# Designing a nanobody against a phage tail protein

The target was a phage tail protein, with this sequence: MFAAKSTCGFYDPSFQQCIPDDAVEITADEHMVLLEGQGKGKLISWGDDGYPFLTEMPAPSPEQLATVERAWRDSRLSATDSVVARHRDEQEEALGTTLTSEQYVELQTYRRTLRNWPEAGGFPLSEHRPPAPTWLSTLPQ

The starting nanobody, numbered sequentially rather than by an antibody scheme, was: QVQLQESGGGLVQAGGSLRLSCAASGSISNNYRVTWYRQAPGKQREWVATMPIVGGIRYASSVEGRFTLSRDNAKNTVYLQMNSLKPEDTAVYYCNLVYRLEQYWGQGTQVTVSS

Backbone model:
């Protein structure tokens, strides 16, 4: 089994003929332990000697965390769009609504808090995400 | 558990020789990779040489032809023979042993090459 720093890849000469010039030989056991570590959330890194080893994943930057939190916020807004649309249609029918007036106000407050999440003091820490109304998870689909 | 003991450092004049030893003790077979690094004051750690589990011994271009790795499997000891030493070889030399992908480090041995 061969490992190449230039490609961050592993090569078996029994099945592959194009092996990078910088490749180093490793044992099958070394390769297996590297893959197991990667599956457990570790990162394969490469030394100046060209050999692979395992390291812990680096902590995400504030910019990376912000990207994740904006995507989360957008998904929550998208998931509630149909709930808003249903309530408005039901109001026009005048036969009663699935949400109470209080629940609709809570939903609109939640959605406003979501839109403002990037400006919140706890952003981009996921533990400070705006909480959803508890009843939102119980709605009929 | 594996422990490493480095030895063989010291003061030598340019053109001289030293032999560093990296002795492994504890619950260990002879299936390990040994890498020597060195670090001069105020500089980043530099790779020197690697004795892999399989394949050939590898050297940094700065030391190739002057430094030689060897091992004594009966003693679980790896030797770095350093010949034709230069003042730029002055550093703390560290032995790194990787056994079942666990890394073990010695405390380092000082090598000082005077002009």
């Amino acid at each position: 089994m061969f490992a190449a720093k230039s490609t961050c890849g592993f090569y078996d000469p029994s099945f592959q003929q194009c092996i990078p010039d910088d490749a180093v030989e490793i044992t099958a056991d070394e390769h297996m332990v590297l893959l197991e570590g990667q599956g457990k959330g570790k990162l394969i890194s490469w030394g100046d000697d060209g050999y692979p080893f395992l390291t812990e994943m680096p902590a995400p930057s504030p910019e990376q965390l912000a990207t994740v939190e904006r995507a989360w916020r957008d998904s929550r807004l998208s998931a509630t769009d149909s709930v808003v649309a249903r309530h408005r249609d039901e109001q026009e029918e005048a036969l009663g609504t699935t949400l109470t007036s209080e629940q609709y106000v809570e939903l609109q407050t939640y959605r406003r808090t979501l839109r403002n999440w990037p400006e919140a003091g706890g952003f981009p820490l996921s533990e400070h995400r705006p909480p959803a109304p508890t009843w939102l998870s119980t709605l009929p689909q | 558990q594996v422990q490493l003991q480095e030895s063989g450092g010291g003061l030598v004049q340019a053109g001289g020789s030293l032999r560093l030893s990296c002795a492994a003790s504890g619950s260990i077979s002879n299936n390990y990779r040994v890498t020597w690094y060195r670090q001069a004051p105020g500089k980043q750690r530099e790779w020197v040489a690697t004795m892999p589990i399989v394949g050939g011994i590898r050297y940094a271009s700065s030391v190739e032809g002057r430094f030689t790795l060897s091992r004594d499997n009966a003693k679980n000891t790896v030797y770095l023979q350093m010949n034709s030493l230069k003042p730029e070889d002055t550093a703390v030399y560290y032995c790194n042993l990787v056994y079942r992908l666990e890394q073990y480090w010695g405390q380092g041995t000082q090598v000082t090459v005077s002009s």

All structures and binding effects described here were predicted by a model, and none is an experimental result.

## The nanobody's three loops

The first candidate made a replacement in each binding loop: R33K in CDR1, V54E in CDR2 and L101P in CDR3. It ranked worse than the start, which remained the working design. Neither nanobody could be placed reliably on the target, so there were no contacts to explain the difference.

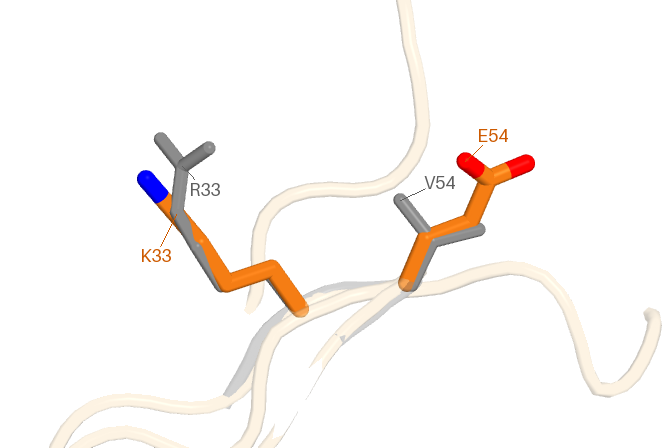
V54E and R33K, with the old binder overlaid on the new pose and no target residue near enough to draw; close-ups show old side chains in gray, new ones in orange and target residues in blue. These views use one predicted model apiece and draw its polar contacts as dashes; only those that persist from model to model count as bonds in the text.

P52F, V54S and G55N gave CDR2 an aromatic ring and two polar side chains. Predicted affinity was lower, and the binding position stayed uncertain.

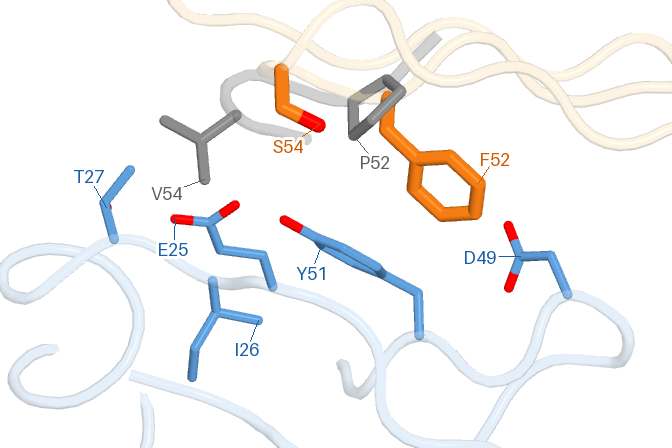
V54S and P52F, with target E25, I26, T27, D49 and Y51.

The next candidate combined T50M and P52D in CDR2 with L101P in CDR3. These were predicted to impair binding, again without a dependable structure to show why.

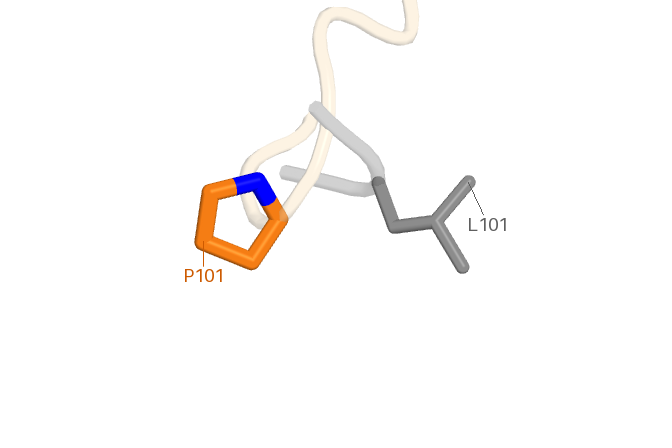
L101P, with the old binder overlaid on the new pose and no target residue within drawing range.

T35Y, T50R and V54H put larger side chains into CDR1 and CDR2. The modelled interaction got weaker, and the added bulk brought no clear docking site.

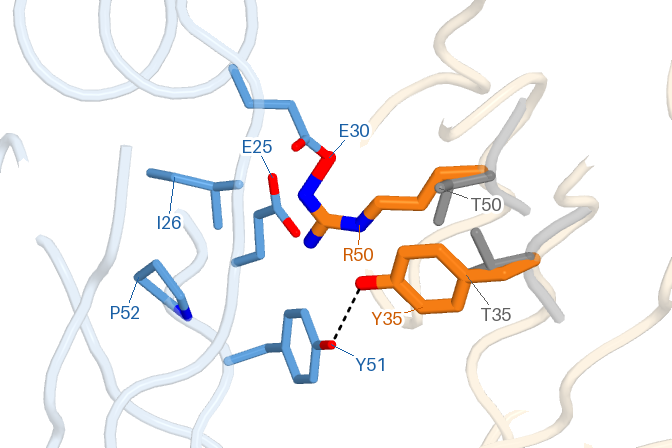
T50R and T35Y, with target E25, E30 and Y51 and the old binder overlaid on the new pose.

R33L, R58Y and L101R removed arginines from CDR1 and CDR2 and added one to CDR3. This candidate ranked worse, with a placement too doubtful to interpret.

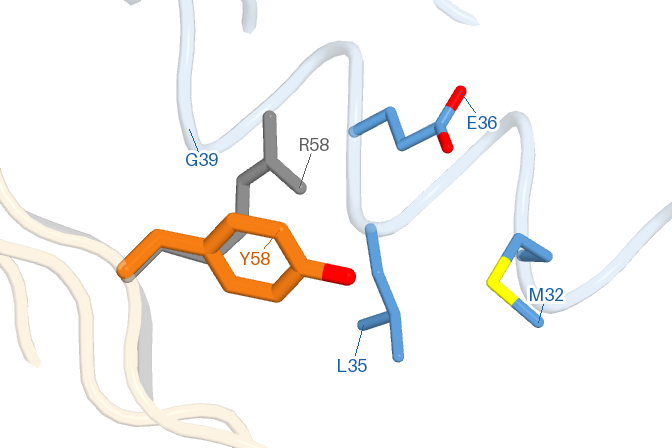
R58Y, with target M32, L35, E36 and G39 and the old binder overlaid on the new pose.

Pairing R33L with T50I made the first two loops more hydrophobic. The pair was predicted to destabilize the complex. No trustworthy pose emerged, and the starting sequence was still the working design.

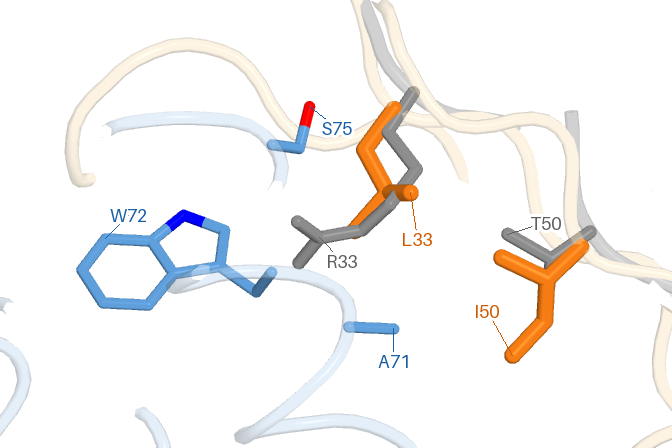
R33L and T50I, with target A71, W72 and S75 and the old binder overlaid on the new pose.

## Around CDR2 position 52

Another candidate joined T35A in CDR1 to P52Y and I57P in CDR2. It ranked far better and became the working design. The nanobody now had a defined position on the target. Its new Y52 rested against target V24, D49 and Y51 and formed a hydrogen bond to the backbone of D49.

Tyrosine suits such a patch, since its ring can cover nonpolar surface while its hydroxyl reaches a polar partner. Binder A35 only grazed target D49, and P57 made no lasting contact. Either could still have helped, alanine by making room or proline by restricting the loop's shape, so the gain belonged to the three replacements together.

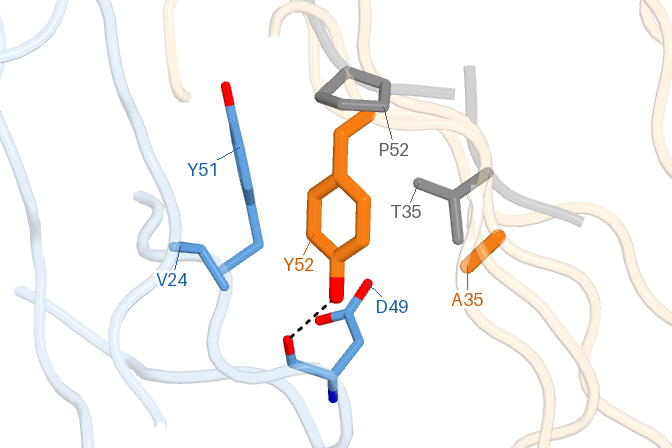
P52Y and T35A, with target V24, D49 and Y51.

On that background came R33M, Y52L and Q103F. Predicted affinity was far lower, and the nanobody could no longer be placed with confidence. In the working design, binder R33 had formed a salt bridge with target D49 and leaned on target Y51, sharing that patch with binder Y52, while Q103 lay against target F53. Removing both the positive charge and the tyrosine ring plausibly undermined the patch, though the bulkier residue at 103 may have contributed.

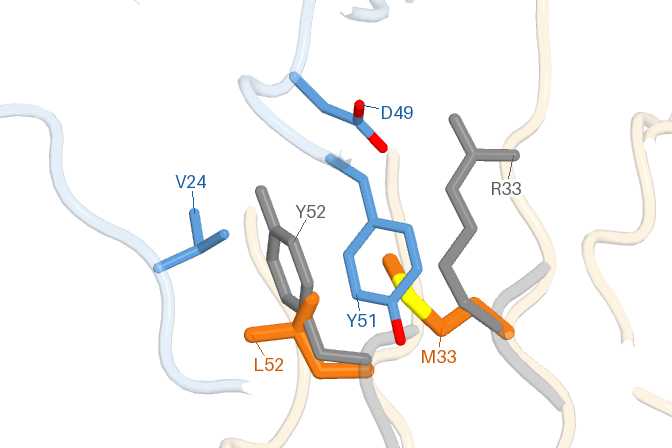
Y52L and R33M, with target V24, D49 and Y51 and the variant overlaid on the earlier design's pose.

## CDR3 and the neighbouring CDR2 contacts

L101G and Q103I were both in CDR3. The modelled interaction got stronger, and both were carried forward. Binder L101 had touched target E30, V33, L34, F53 and L54. Glycine gave up that packing but kept the backbone-to-backbone hydrogen bond with target L54, and I103 sat against target F53 as glutamine had.

Elsewhere, binder I53 gained contact with target E30, and binder R58 lost its hydrogen bond to the backbone of target A23. These contacts did not readily explain the improvement. One possibility is that leucine had been a tight fit and a smaller residue let the loop settle.

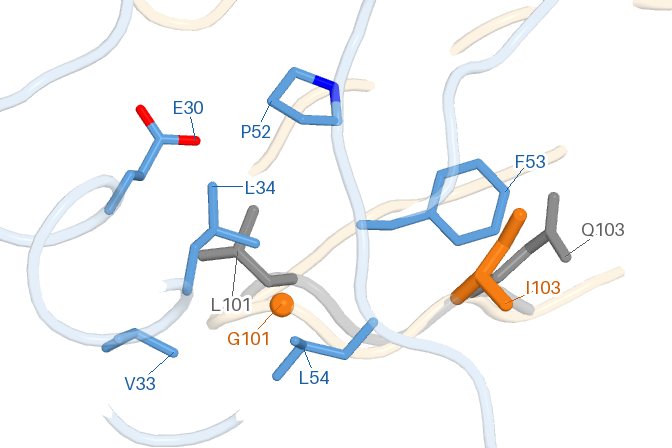
L101G and Q103I, with target E30, V33, L34, F53 and L54.

The following candidate carried V54I and R58L in CDR2. It was predicted to impair binding severely and was set aside. Binder V54 had packed against target E25, and R58 had brushed target A23 and V24. After the replacements, the nanobody shifted and neither position held a steady contact. Such modest contacts hardly accounted for so large a drop, although losing a positive charge near an acidic surface may have mattered.

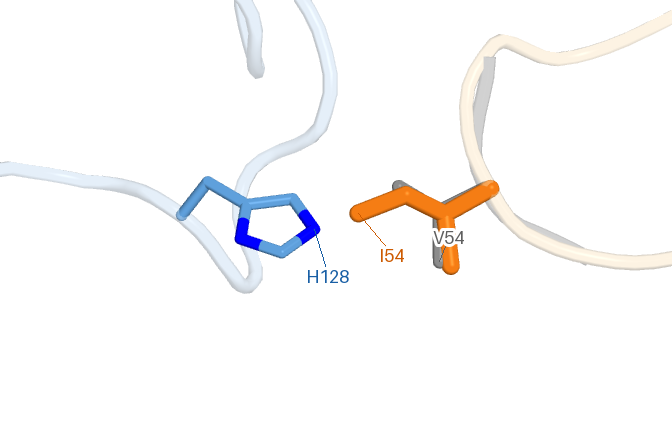
V54I, with target H128 and the old binder overlaid on the new pose.

I53V in CDR2 was then combined with G101A and I103Q, the latter restoring the original glutamine. Predicted affinity was higher, making this the working design. Binder A101 kept the backbone hydrogen bond to target L54 and added packing against target L34 and L54, a natural setting for a methyl group. Q103 still met target F53.

Binder V53 lost the contact that isoleucine had made with target E30 and only skimmed target T27 and Y51. Alanine's compact hydrophobic contact is an appealing explanation for the gain, but it was never tested alone.

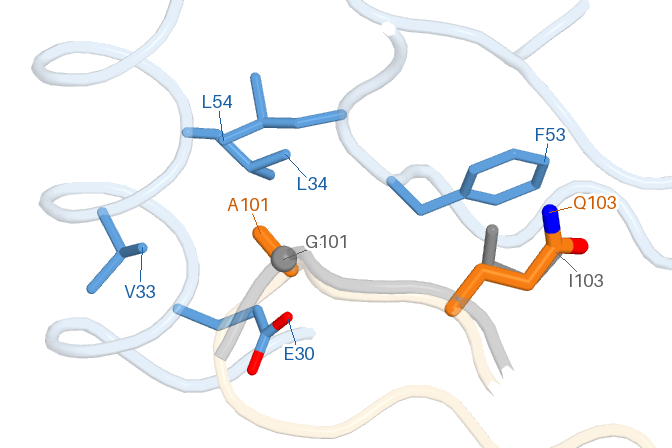
G101A and I103Q, with target E30, V33, L34, F53 and L54.

## The aromatic patch and its charged rim

Y52F, V54I and E102T were tried together. Predicted binding was essentially unchanged, and the working design stayed as it was. Binder F52 covered target V24, D49 and Y51 as tyrosine had, but without the hydroxyl it lost the hydrogen bond. I54 touched target T27 as well as E25, while T102 gave up the salt bridge between binder E102 and target K42.

Either those polar links contributed little or the extra packing offset their loss. V54I was tolerated here, which cast more suspicion on R58L in the earlier pairing.

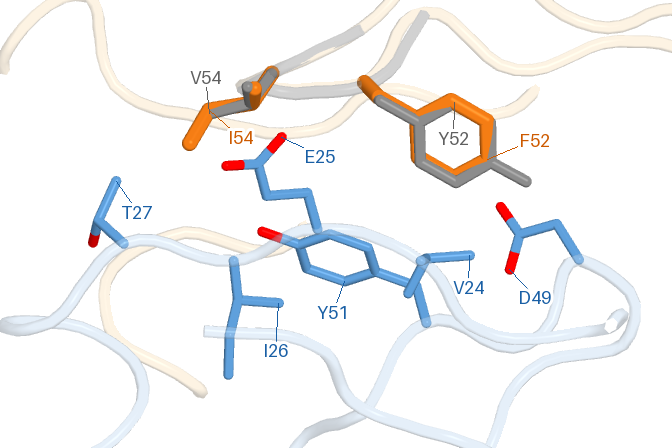
Y52F and V54I, with target V24, E25, T27, D49 and Y51.

A further candidate introduced Y52H in CDR2 with V98R and R100K in CDR3. It ranked far worse and had no reliable pose. In the working design, binder V98 had nestled against the rings of target Y51 and F53, and R100 had paired with target D29. A long, charged arginine probably fitted poorly in valine's nonpolar site. Histidine's smaller ring and lysine's different reach could also have played a part.

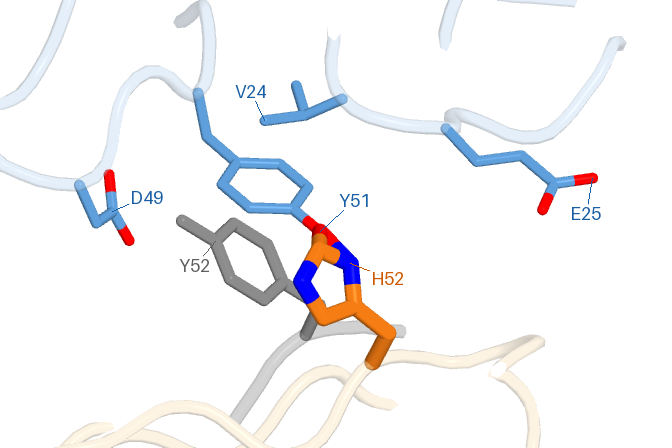
Y52H, with target V24, E25, D49 and Y51.

R33K and E102D each preserved a charge while shortening the side chain. Together they were predicted to destabilize the complex greatly. The pose moved, and the salt bridges from binder R33 to target D49 and from binder E102 to target K42 disappeared. K33 lay against target C8 instead, and D102 found no stable partner. Binder W47 also lost its packing with target D48, as did binder Y52 with target D49.

Because an earlier candidate had tolerated losing the bridge to target K42, R33K was the likelier cause. Arginine's flat, charged end can lie on an aromatic ring while engaging a carboxylate, which lysine imitates poorly.

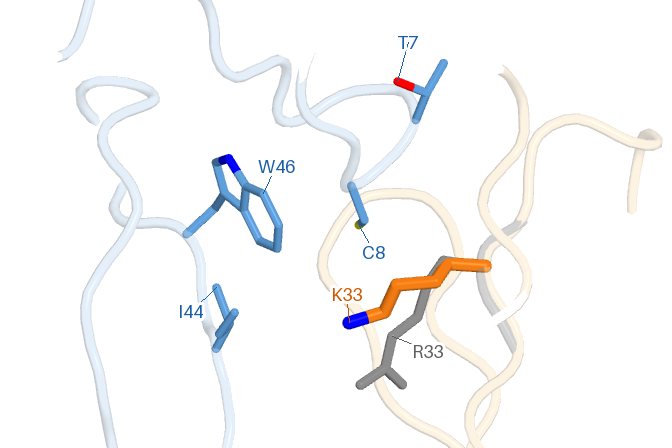
R33K, with target T7, C8, I44 and W46 and the old binder overlaid on the new pose.

V34M in CDR1 was combined with Y52P and R58K in CDR2. The candidate ranked about the same and was not adopted. Binder position 34 made no persistent contact before or after. The restored proline at 52 touched only target Y51, which binder K58 and T50 now also packed against.

Binder R33 switched its salt bridge from target D49 to E30 and gained a hydrogen bond to the backbone of target P52. Meanwhile, binder V98 lost contact with target Y51, and binder R100 lost its bridge to target D29. The new contacts apparently balanced the losses, so tyrosine at 52 was not indispensable in this setting.

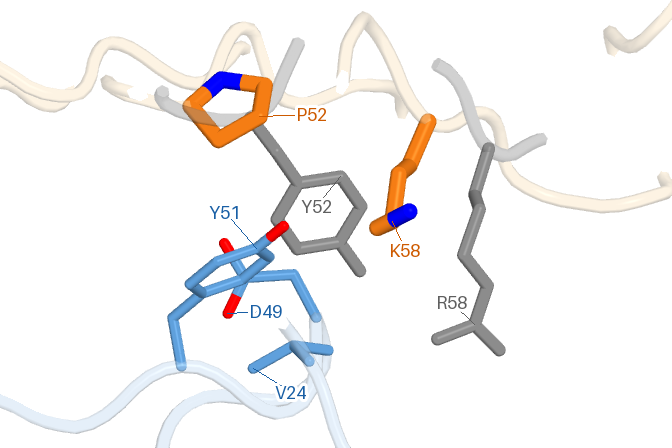
Y52P and R58K, with target V24, D49 and Y51.

## The interface as a whole

The best design came from the candidate carrying I53V, G101A and I103Q. It differed from the start by T35A, P52Y, I53V, I57P and L101A and ranked far better, although its predicted interface was only moderately confident.

Its sequence was: QVQLQESGGGLVQAGGSLRLSCAASGSISNNYRVAWYRQAPGKQREWVATMYVVGGPRYASSVEGRFTLSRDNAKNTVYLQMNSLKPEDTAVYYCNLVYRAEQYWGQGTQVTVSS

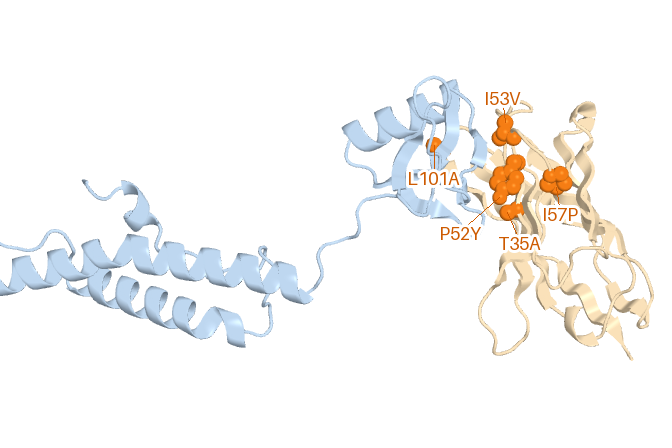
The final complex, with the target in pale blue, the binder in pale orange and side chains that differ from the start as orange spheres.

The predictions favored a binder that covers target Y51 and F53 and offers partners to the acidic residues around them. Arginine at binder position 33 did both, meeting target Y51 and D49. Tyrosine at 52 shared that patch, though phenylalanine and proline were each tolerated in particular combinations. Around it, binder T50 hydrogen-bonded to target D49, framework W47 rested on target D48 and D49, and V54 touched target E25. A35 and P57 arrived with the defined pose and were never tested apart.

In CDR3, the favored arrangement was a compact hydrophobic valine at 98 against the target's rings and a small residue at 101, with its backbone bonded to target L54. Glutamine or isoleucine at 103 could meet target F53. Binder R100 and E102 complemented target D29 and K42, although each bridge was lost in a candidate that ranked about the same.

The predictions argued against replacing binder R33, even with lysine, and against putting arginine at 98 or leucine at 58. Each of these was tried only alongside other replacements, so they are likely hazards rather than isolated causes.